# Fitting a minibinder to a flavodoxin-like domain

A tryptophan, with its broad, flat indole ring, marks a helical site on the flavodoxin-like domain-containing protein of a Spirochaetota bacterium. A 68-residue minibinder was varied against this site. All structures and binding effects described here were computed, not measured.

Target: MSNVLIVYHTFTGKTEKMAKSVAEGVRSVQGAEVTLKKAAETDPEEFVQADAVAFGAPNTFGGMAGVLQEFFERAWAVHEKTSGKPAVAFTCEMPDETGALKEIEKFFSFYGLQAASEGIAAPGDAGEKELAECKKLGQRLGEASKK

Starting binder: SRRRSLFEVALTAHFVKEGTIPWREEVKEYLANLLAAAGDEEGARRVREAKTKEEAIRILEERVRELQ

Predicted structure:
Amino acid sequence: MSNVLIVYHTFTGKTEKMAKSVAEGVRSVQGAEVTLKKAAETDPEEFVQADAVAFGAPNTFGGMAGVLQEFFERAWAVHEKTSGKPAVAFTCEMPDETGALKEIEKFFSFYGLQAASEGIAAPGDAGEKELAECKKLGQRLGEASKK
Amino acid sequence: SRRRSLFEVALTAHFVKEGTIPWREEVKEYLANLLAAAGDEEGARRVREAKTKEEAIRILEERVRELQ
């Protein structure tokens, strides 16, 4: 049984909505479990223990929200223990023209993570199309977590 | 903060090592200033005086590890 950890920050619930769709996708994968946690409430040891991870945050004009960045800063103490995990990213609030997904994905190389799929950016609030893509993202991550 | 400055040093050095950030005098000075902001004036001086990227990176990693 693999464990997928979804770490996210949300201002208005929009990112949480996407995170819940990713979690639904993971749950649809036999042999994968999911834990959905806000970044401020996530202990870095949970990152170490997870088989795969997803990171989500609102797009804040050229970056991820500071709460998620603070999570990555706290995780620095354990960064040598995170290598090899599949990972995905997702954002909302703005089109990804500012590179918010890329900002999150920069931490993949620092933490030795392997992108399991291209990330998803909803240009505002995620509609049914983006949520369906989030579910597919979670399915891909759940399948990757079993390897 | 001191911890945030050190994290930024570790992160930037990582990207320099992997080639995502080109090694330039501006980057060297930026990293030295972050060490100084963290209270490590000796490390900042050593980085500014480094003759190669490899020497600078070695110093940066050493100082971050000691100060972390």

Below, positions up to 68 belong to the binder and higher numbers to the target. The binder's first helix lay across the target's W76, F107 and F110, with E73 near one end and K106 and S109 near the other. Each variant was made from the running best and compared with it.

## The aromatic patch and its edges

Per the model, H14A + V64F + Q68F lowered affinity sharply. H14, in the first helix, had hydrogen-bonded to S109 and rested on F110, while V64 in the fourth helix and the terminal Q68 lay against W76. The variant could not be placed reliably, and either the lost bond or the added bulk might explain why.

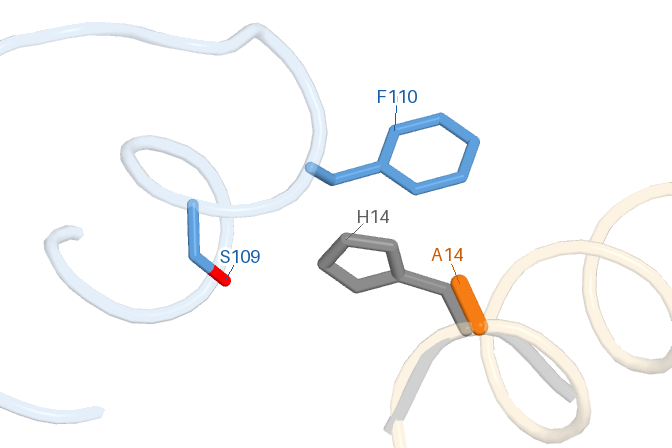
H14A near S109 and F110, overlaid on the earlier pose, with the old side chain gray, the new one orange and target residues blue. Only one of the repeated predictions is pictured each time, with dashes for its possible hydrogen bonds; the description keeps to bonds found in a majority of the models.

The thing to know about R3Q + L6R is that it weakened the predicted interaction. Early in the first helix, R3 had only grazed E73, W76 and A77, whereas L6 packed against W76. No clear binding mode emerged, perhaps because a charge replaced that nonpolar contact.

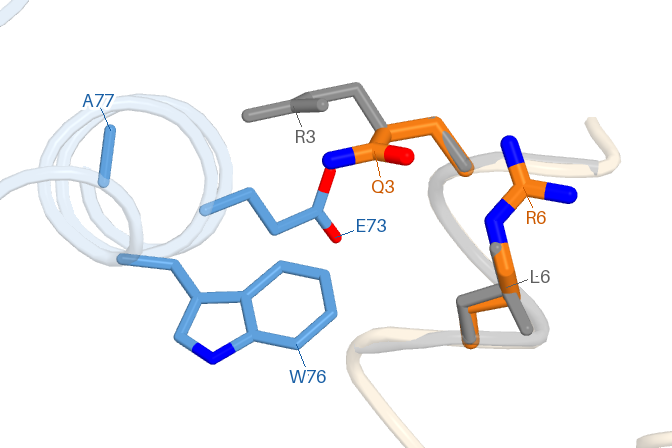
R3Q + L6R beside E73, W76 and A77.

For E8M + L11V, the computed verdict was an improved binder, and it became the running best. E8 had lacked a lasting contact, while M8 brushed Q69. One turn along, L11 had touched F107 and F110, and the smaller valine kept F110. These modest changes did not explain the gain.

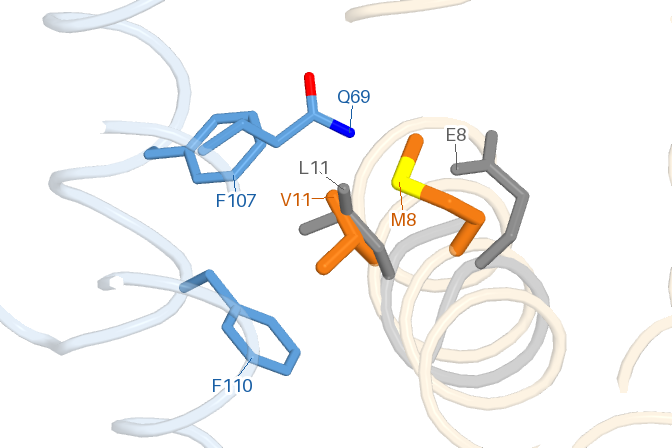
E8M + L11V with Q69, F107 and F110.

Per the model, A10D reduced affinity. A10 had sat against W76 and F110, but aspartate hardly reached W76, and the binder shifted. M8 moved onto F110, and V11 and H14 onto W76, while R4, L6 and F7 lost their packing on E73, W76 and F72, respectively. A carboxylate was probably costly to bury between aromatic rings.

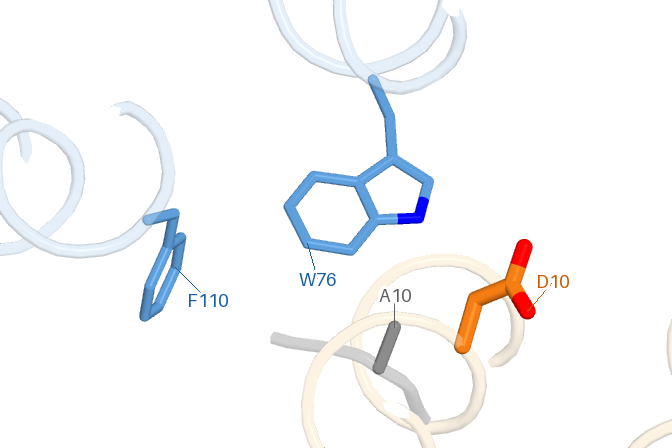
A10D next to W76 and F110.

H14R greatly weakened the predicted interaction, leaving no dependable pose. Histidine had hydrogen-bonded to S109 while packing against both it and F110. Arginine can donate hydrogen bonds too, but its long, charged side chain apparently could not replace the compact ring.

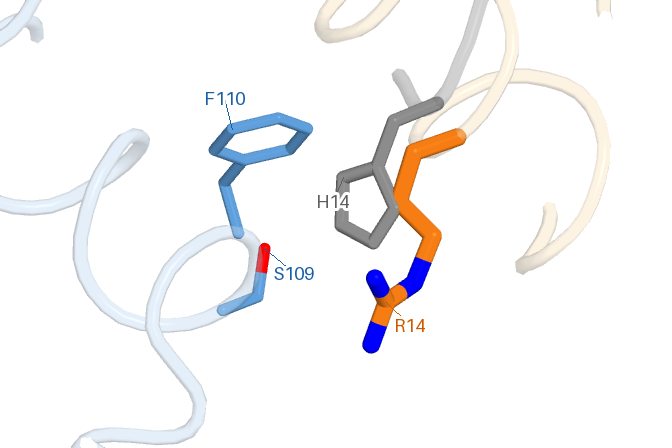
H14R next to S109 and F110.

The computed verdict on R4H + F7K + E18Y was a severely impaired binder. Along the first helix, R4 had formed a salt bridge with E73, F7 had nestled among F72, E73, W76, F107 and F110, and E18 had hydrogen-bonded to S109. The variant found no settled position. Lysine in an aromatic hollow was a plausible cause, though not an isolated one.

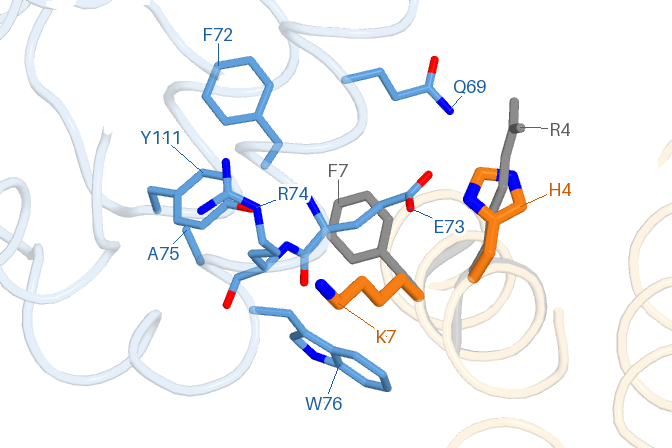
R4H + F7K near F72, E73 and W76, overlaid on the earlier pose.

## The ends of the first helix

Per the model, R3N + F15W + K17R boosted affinity, and all three mutations were carried forward. Position 3 traded a salt bridge with E70 for a hydrogen bond to E73. W15 kept phenylalanine's packing on K106 and F107 and added a hydrogen bond to the K106 backbone, something an indole NH allows. Position 17 stayed out of steady contact. R4 also gained a backbone hydrogen bond with E73, and H14 bonded to the F110 backbone.

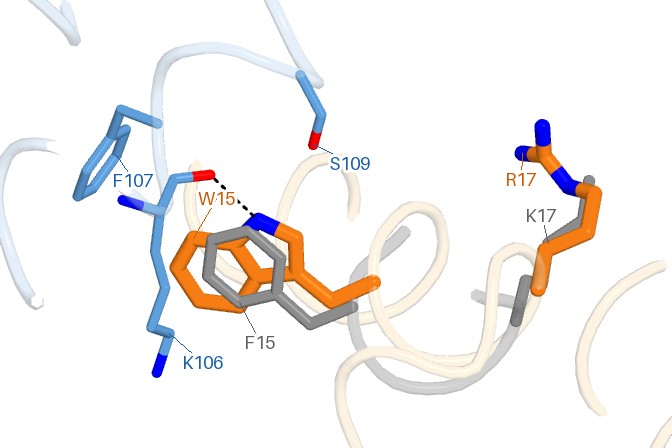
F15W + K17R with K106, F107 and S109.

The thing to know about W15V is that it greatly weakened the predicted interaction. Without the indole, the model could not seat the binder convincingly. Valine was presumably too short to cover K106 and F107, and its side chain could not donate a hydrogen bond.

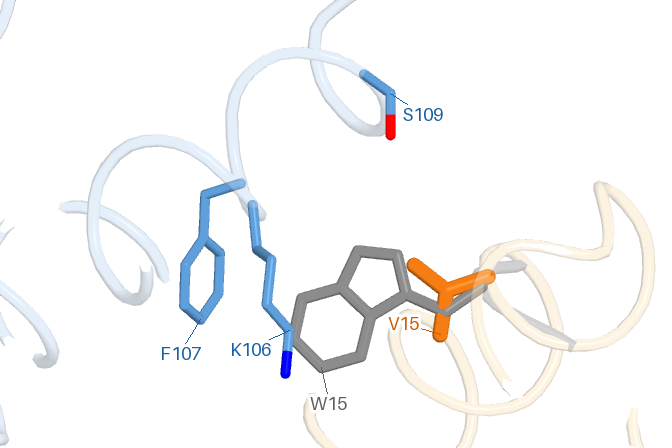
W15V near K106, F107 and S109, overlaid on the earlier pose.

For N3R + W15A, the computed verdict was a badly impaired binder, with no reliable pose. It replaced the side chains bonding to E73 and to the K106 backbone. Earlier designs had tolerated R3, so the missing tryptophan was the likelier cause.

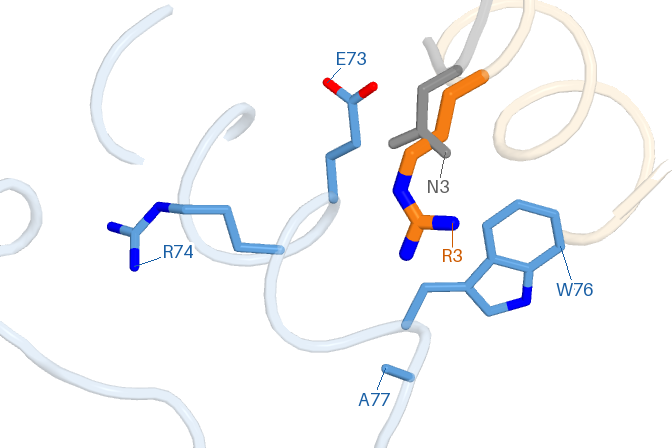
N3R beside E73, R74, W76 and A77.

## The core of the interface and its neighbors

Per the model, S1D + L6F + F7Y cut affinity steeply and left the pose uncertain. The terminal S1 had skimmed E73, which aspartate might repel. Phenylalanine added bulk where L6 met W76, and tyrosine added a hydroxyl to the ring occupying the aromatic hollow. Any of these could have contributed.

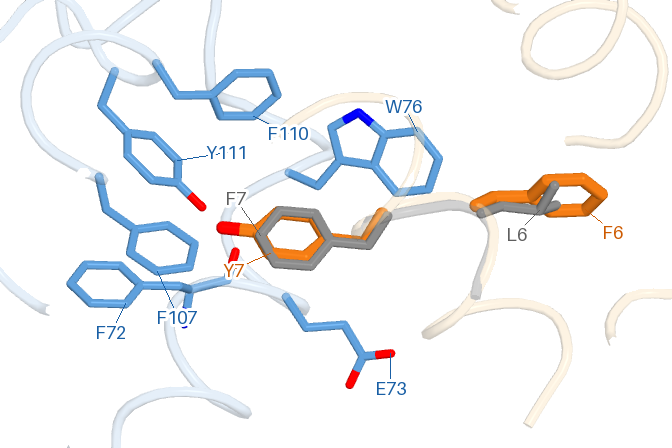
L6F + F7Y near F72, W76, F107 and F110, overlaid on the earlier pose.

H14D + V64I greatly weakened the predicted interaction, and no convincing complex formed. H14 had bonded to the S109 side chain and the backbones of S109 and F110. Aspartate, normally unable to donate hydrogen bonds, seemed a poor substitute, although the larger isoleucine beside W76 may also have mattered.

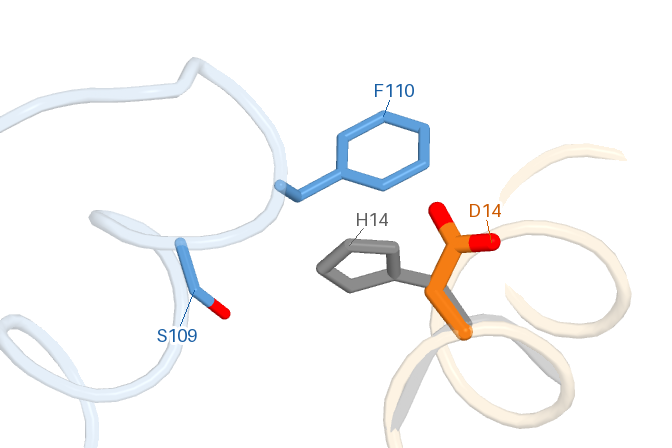
H14D near S109 and F110, overlaid on the earlier pose.

The computed verdict on A10W was a much poorer binder. Tryptophan still touched W76 and F110, as alanine had, but F7 lost F110, and H14 lost hydrogen bonds to S109 and the F110 backbone. The large ring probably wedged its neighbors away from the target.

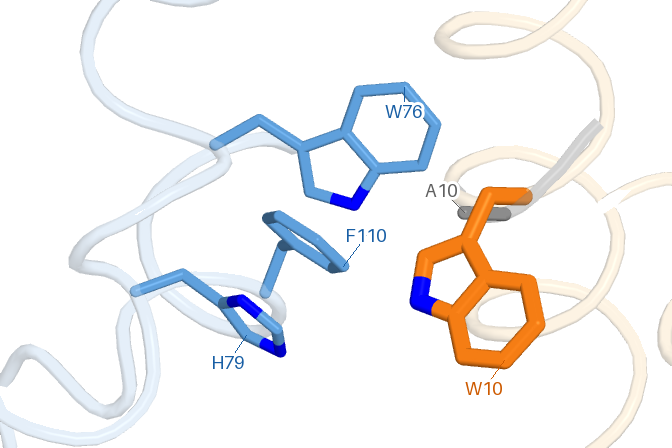
A10W among W76, H79 and F110.

Per the model, N3V + H14Y + Q68F lowered affinity drastically, with no trustworthy placement. Valine could not keep N3's hydrogen bond to E73, tyrosine may have overshot histidine's partners at S109 and F110, and phenylalanine enlarged the terminus beside W76. Their effects could not be separated.

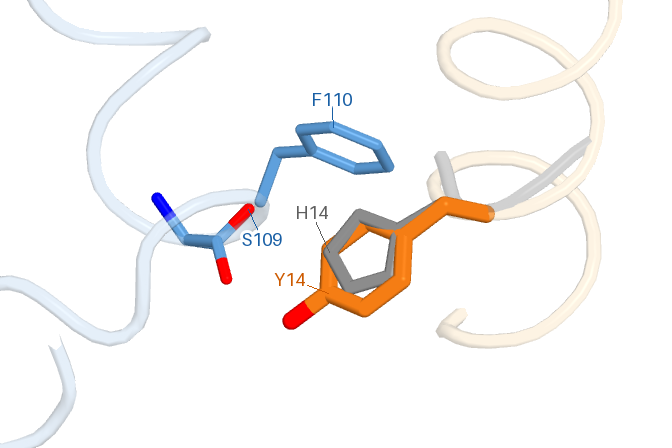
H14Y near S109 and F110, overlaid on the earlier pose.

The thing to know about N3R + R4W + F7R is that it severely weakened the predicted interaction. The variant had no well-defined pose. Besides replacing N3's bond to E73, it removed the arginine that bridged to E70 and E73 and put a charge at the hydrophobic position 7, both likely liabilities.

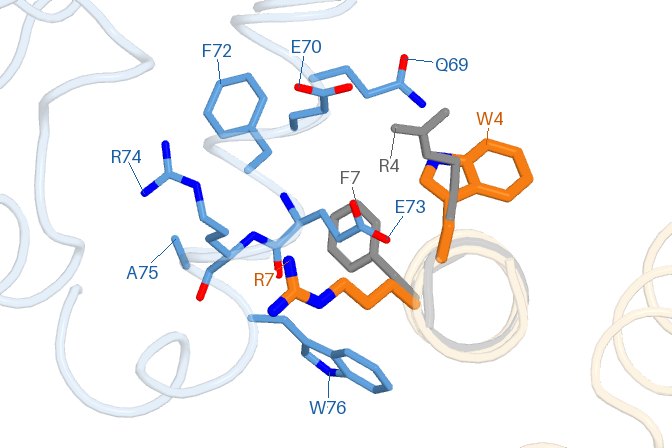
R4W + F7R near E70, F72, E73 and W76, overlaid on the earlier pose.

For A10V + V64I + Q68L, the computed verdict was a heavily impaired binder that the model could not position securely. All three original residues had touched W76, and A10 also met F110. Extra hydrophobicity did not help, possibly because even valine crowded position 10.

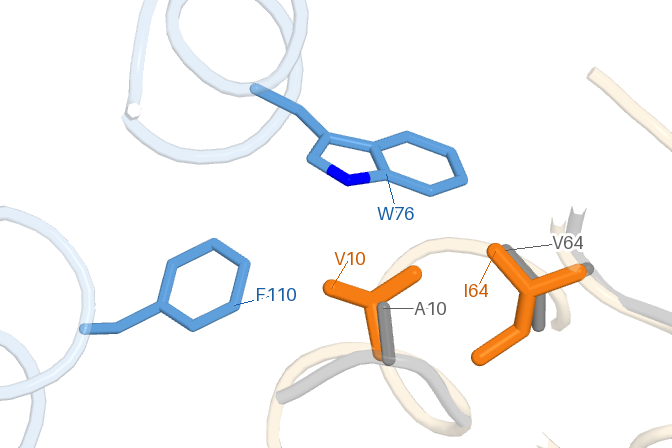
A10V + V64I near W76 and F110, overlaid on the earlier pose.

Per the model, F7L + V64F + Q68I reduced affinity greatly, and the binding mode was unresolved. Leucine kept position 7 nonpolar but may have filled the hollow less well than a flat ring. The other two mutations also reshaped the surface facing W76.

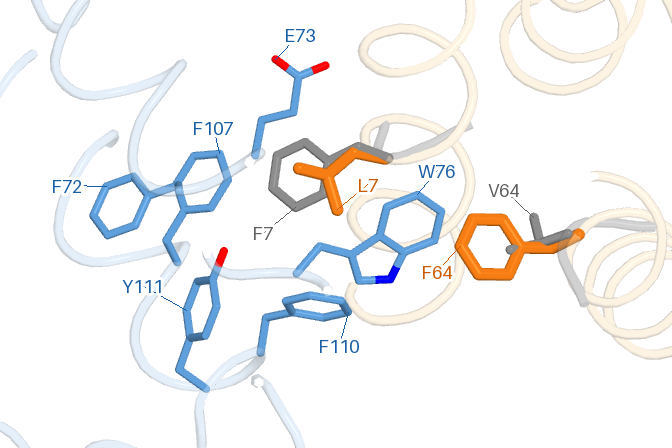
F7L + V64F near F72, W76, F107 and F110, overlaid on the earlier pose.

N3V + F7Y strongly weakened the predicted interaction. V3 gave up the hydrogen bond to E73 and only grazed W76. Y7 kept F72, E73 and W76 but lost F107 and F110, while the binder shifted and R4 lost its backbone hydrogen bond with E73. The hydroxyl may have fitted poorly in the hollow, though it was never tested alone.

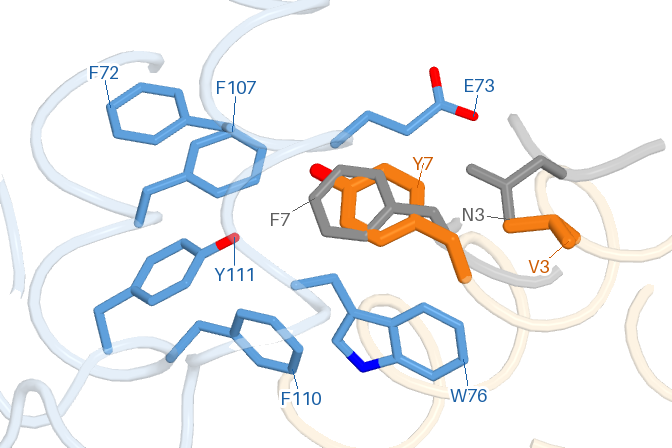
N3V + F7Y with F72, E73, W76, F107 and F110.

## The rim around K106

The computed verdict on W15F was an impaired binder. Phenylalanine still packed on K106 and F107, but the hydrogen bond to the K106 backbone vanished, as did N3's bond to E73. This single reversal suggested that tryptophan had contributed to the earlier gain. It cost less than valine, consistent with both ring packing and hydrogen bonding mattering here.

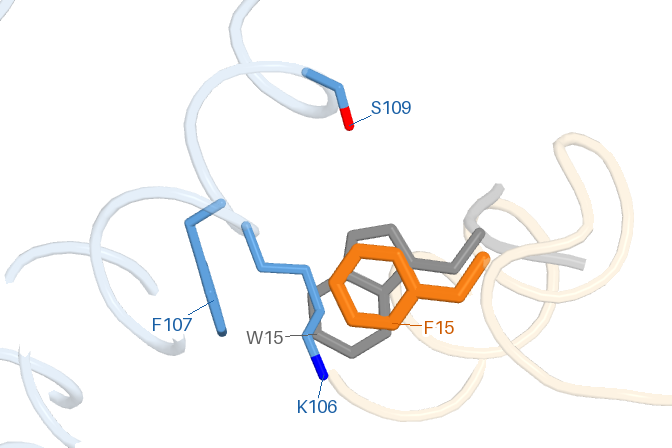
W15F with K106, F107 and S109.

Per the model, I21E raised affinity, and it was kept. In the loop after the first helix, isoleucine had made no persistent contact, whereas glutamate formed a salt bridge with K106. That charge pairing probably supplied the gain. Meanwhile, N3 exchanged its bond to E73 for packing on W76, suggesting that this bond was dispensable.

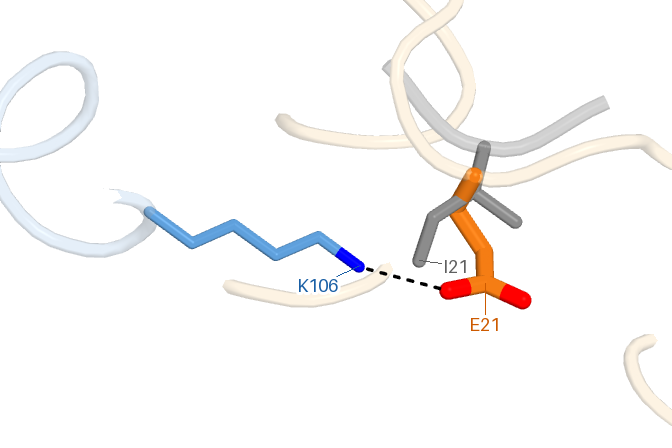
I21E beside K106.

## The whole interface

The best design overall carried R3N + E8M + L11V + F15W + K17R + I21E. Its interface was modelled with confidence, and it was predicted to bind far better than the start.

Final binder: SRNRSLFMVAVTAHWVREGTEPWREEVKEYLANLLAAAGDEEGARRVREAKTKEEAIRILEERVRELQ

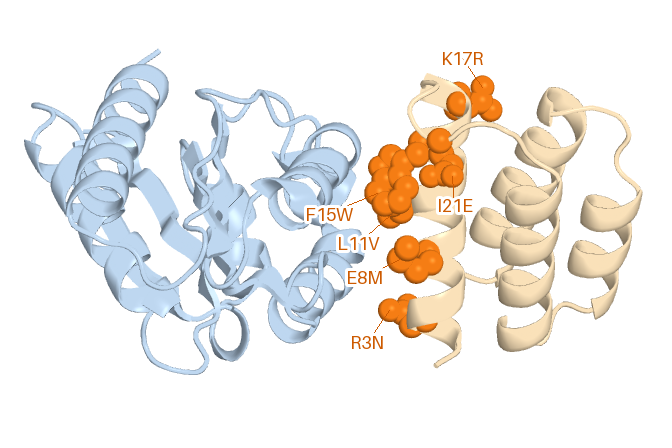
The final complex, with the target pale blue, the binder pale orange and side chains that differ from the start as orange spheres.

The predictions favored a close-fitting nonpolar core on the binder: phenylalanine at 7 among the target's aromatic rings, and a small alanine at 10 against W76 and F110. V11 covered F107 and F110, while L6, V64 and Q68 flanked W76, though these positions were never changed alone.

Around that core, they favored histidine at 14 for S109 and F110, tryptophan at 15 for F107 and the K106 backbone, and an acid at 21 for the K106 side chain. R4 paired with E73 and E18 with S109, with their individual worth untested.

The clearest things to avoid were charge or bulk at 10, arginine at 14 and a smaller side chain at 15. Every variant that replaced F7 or H14, or put larger hydrophobic residues at 64 or 68, was also predicted to bind much more weakly, although nearly all of those carried several mutations.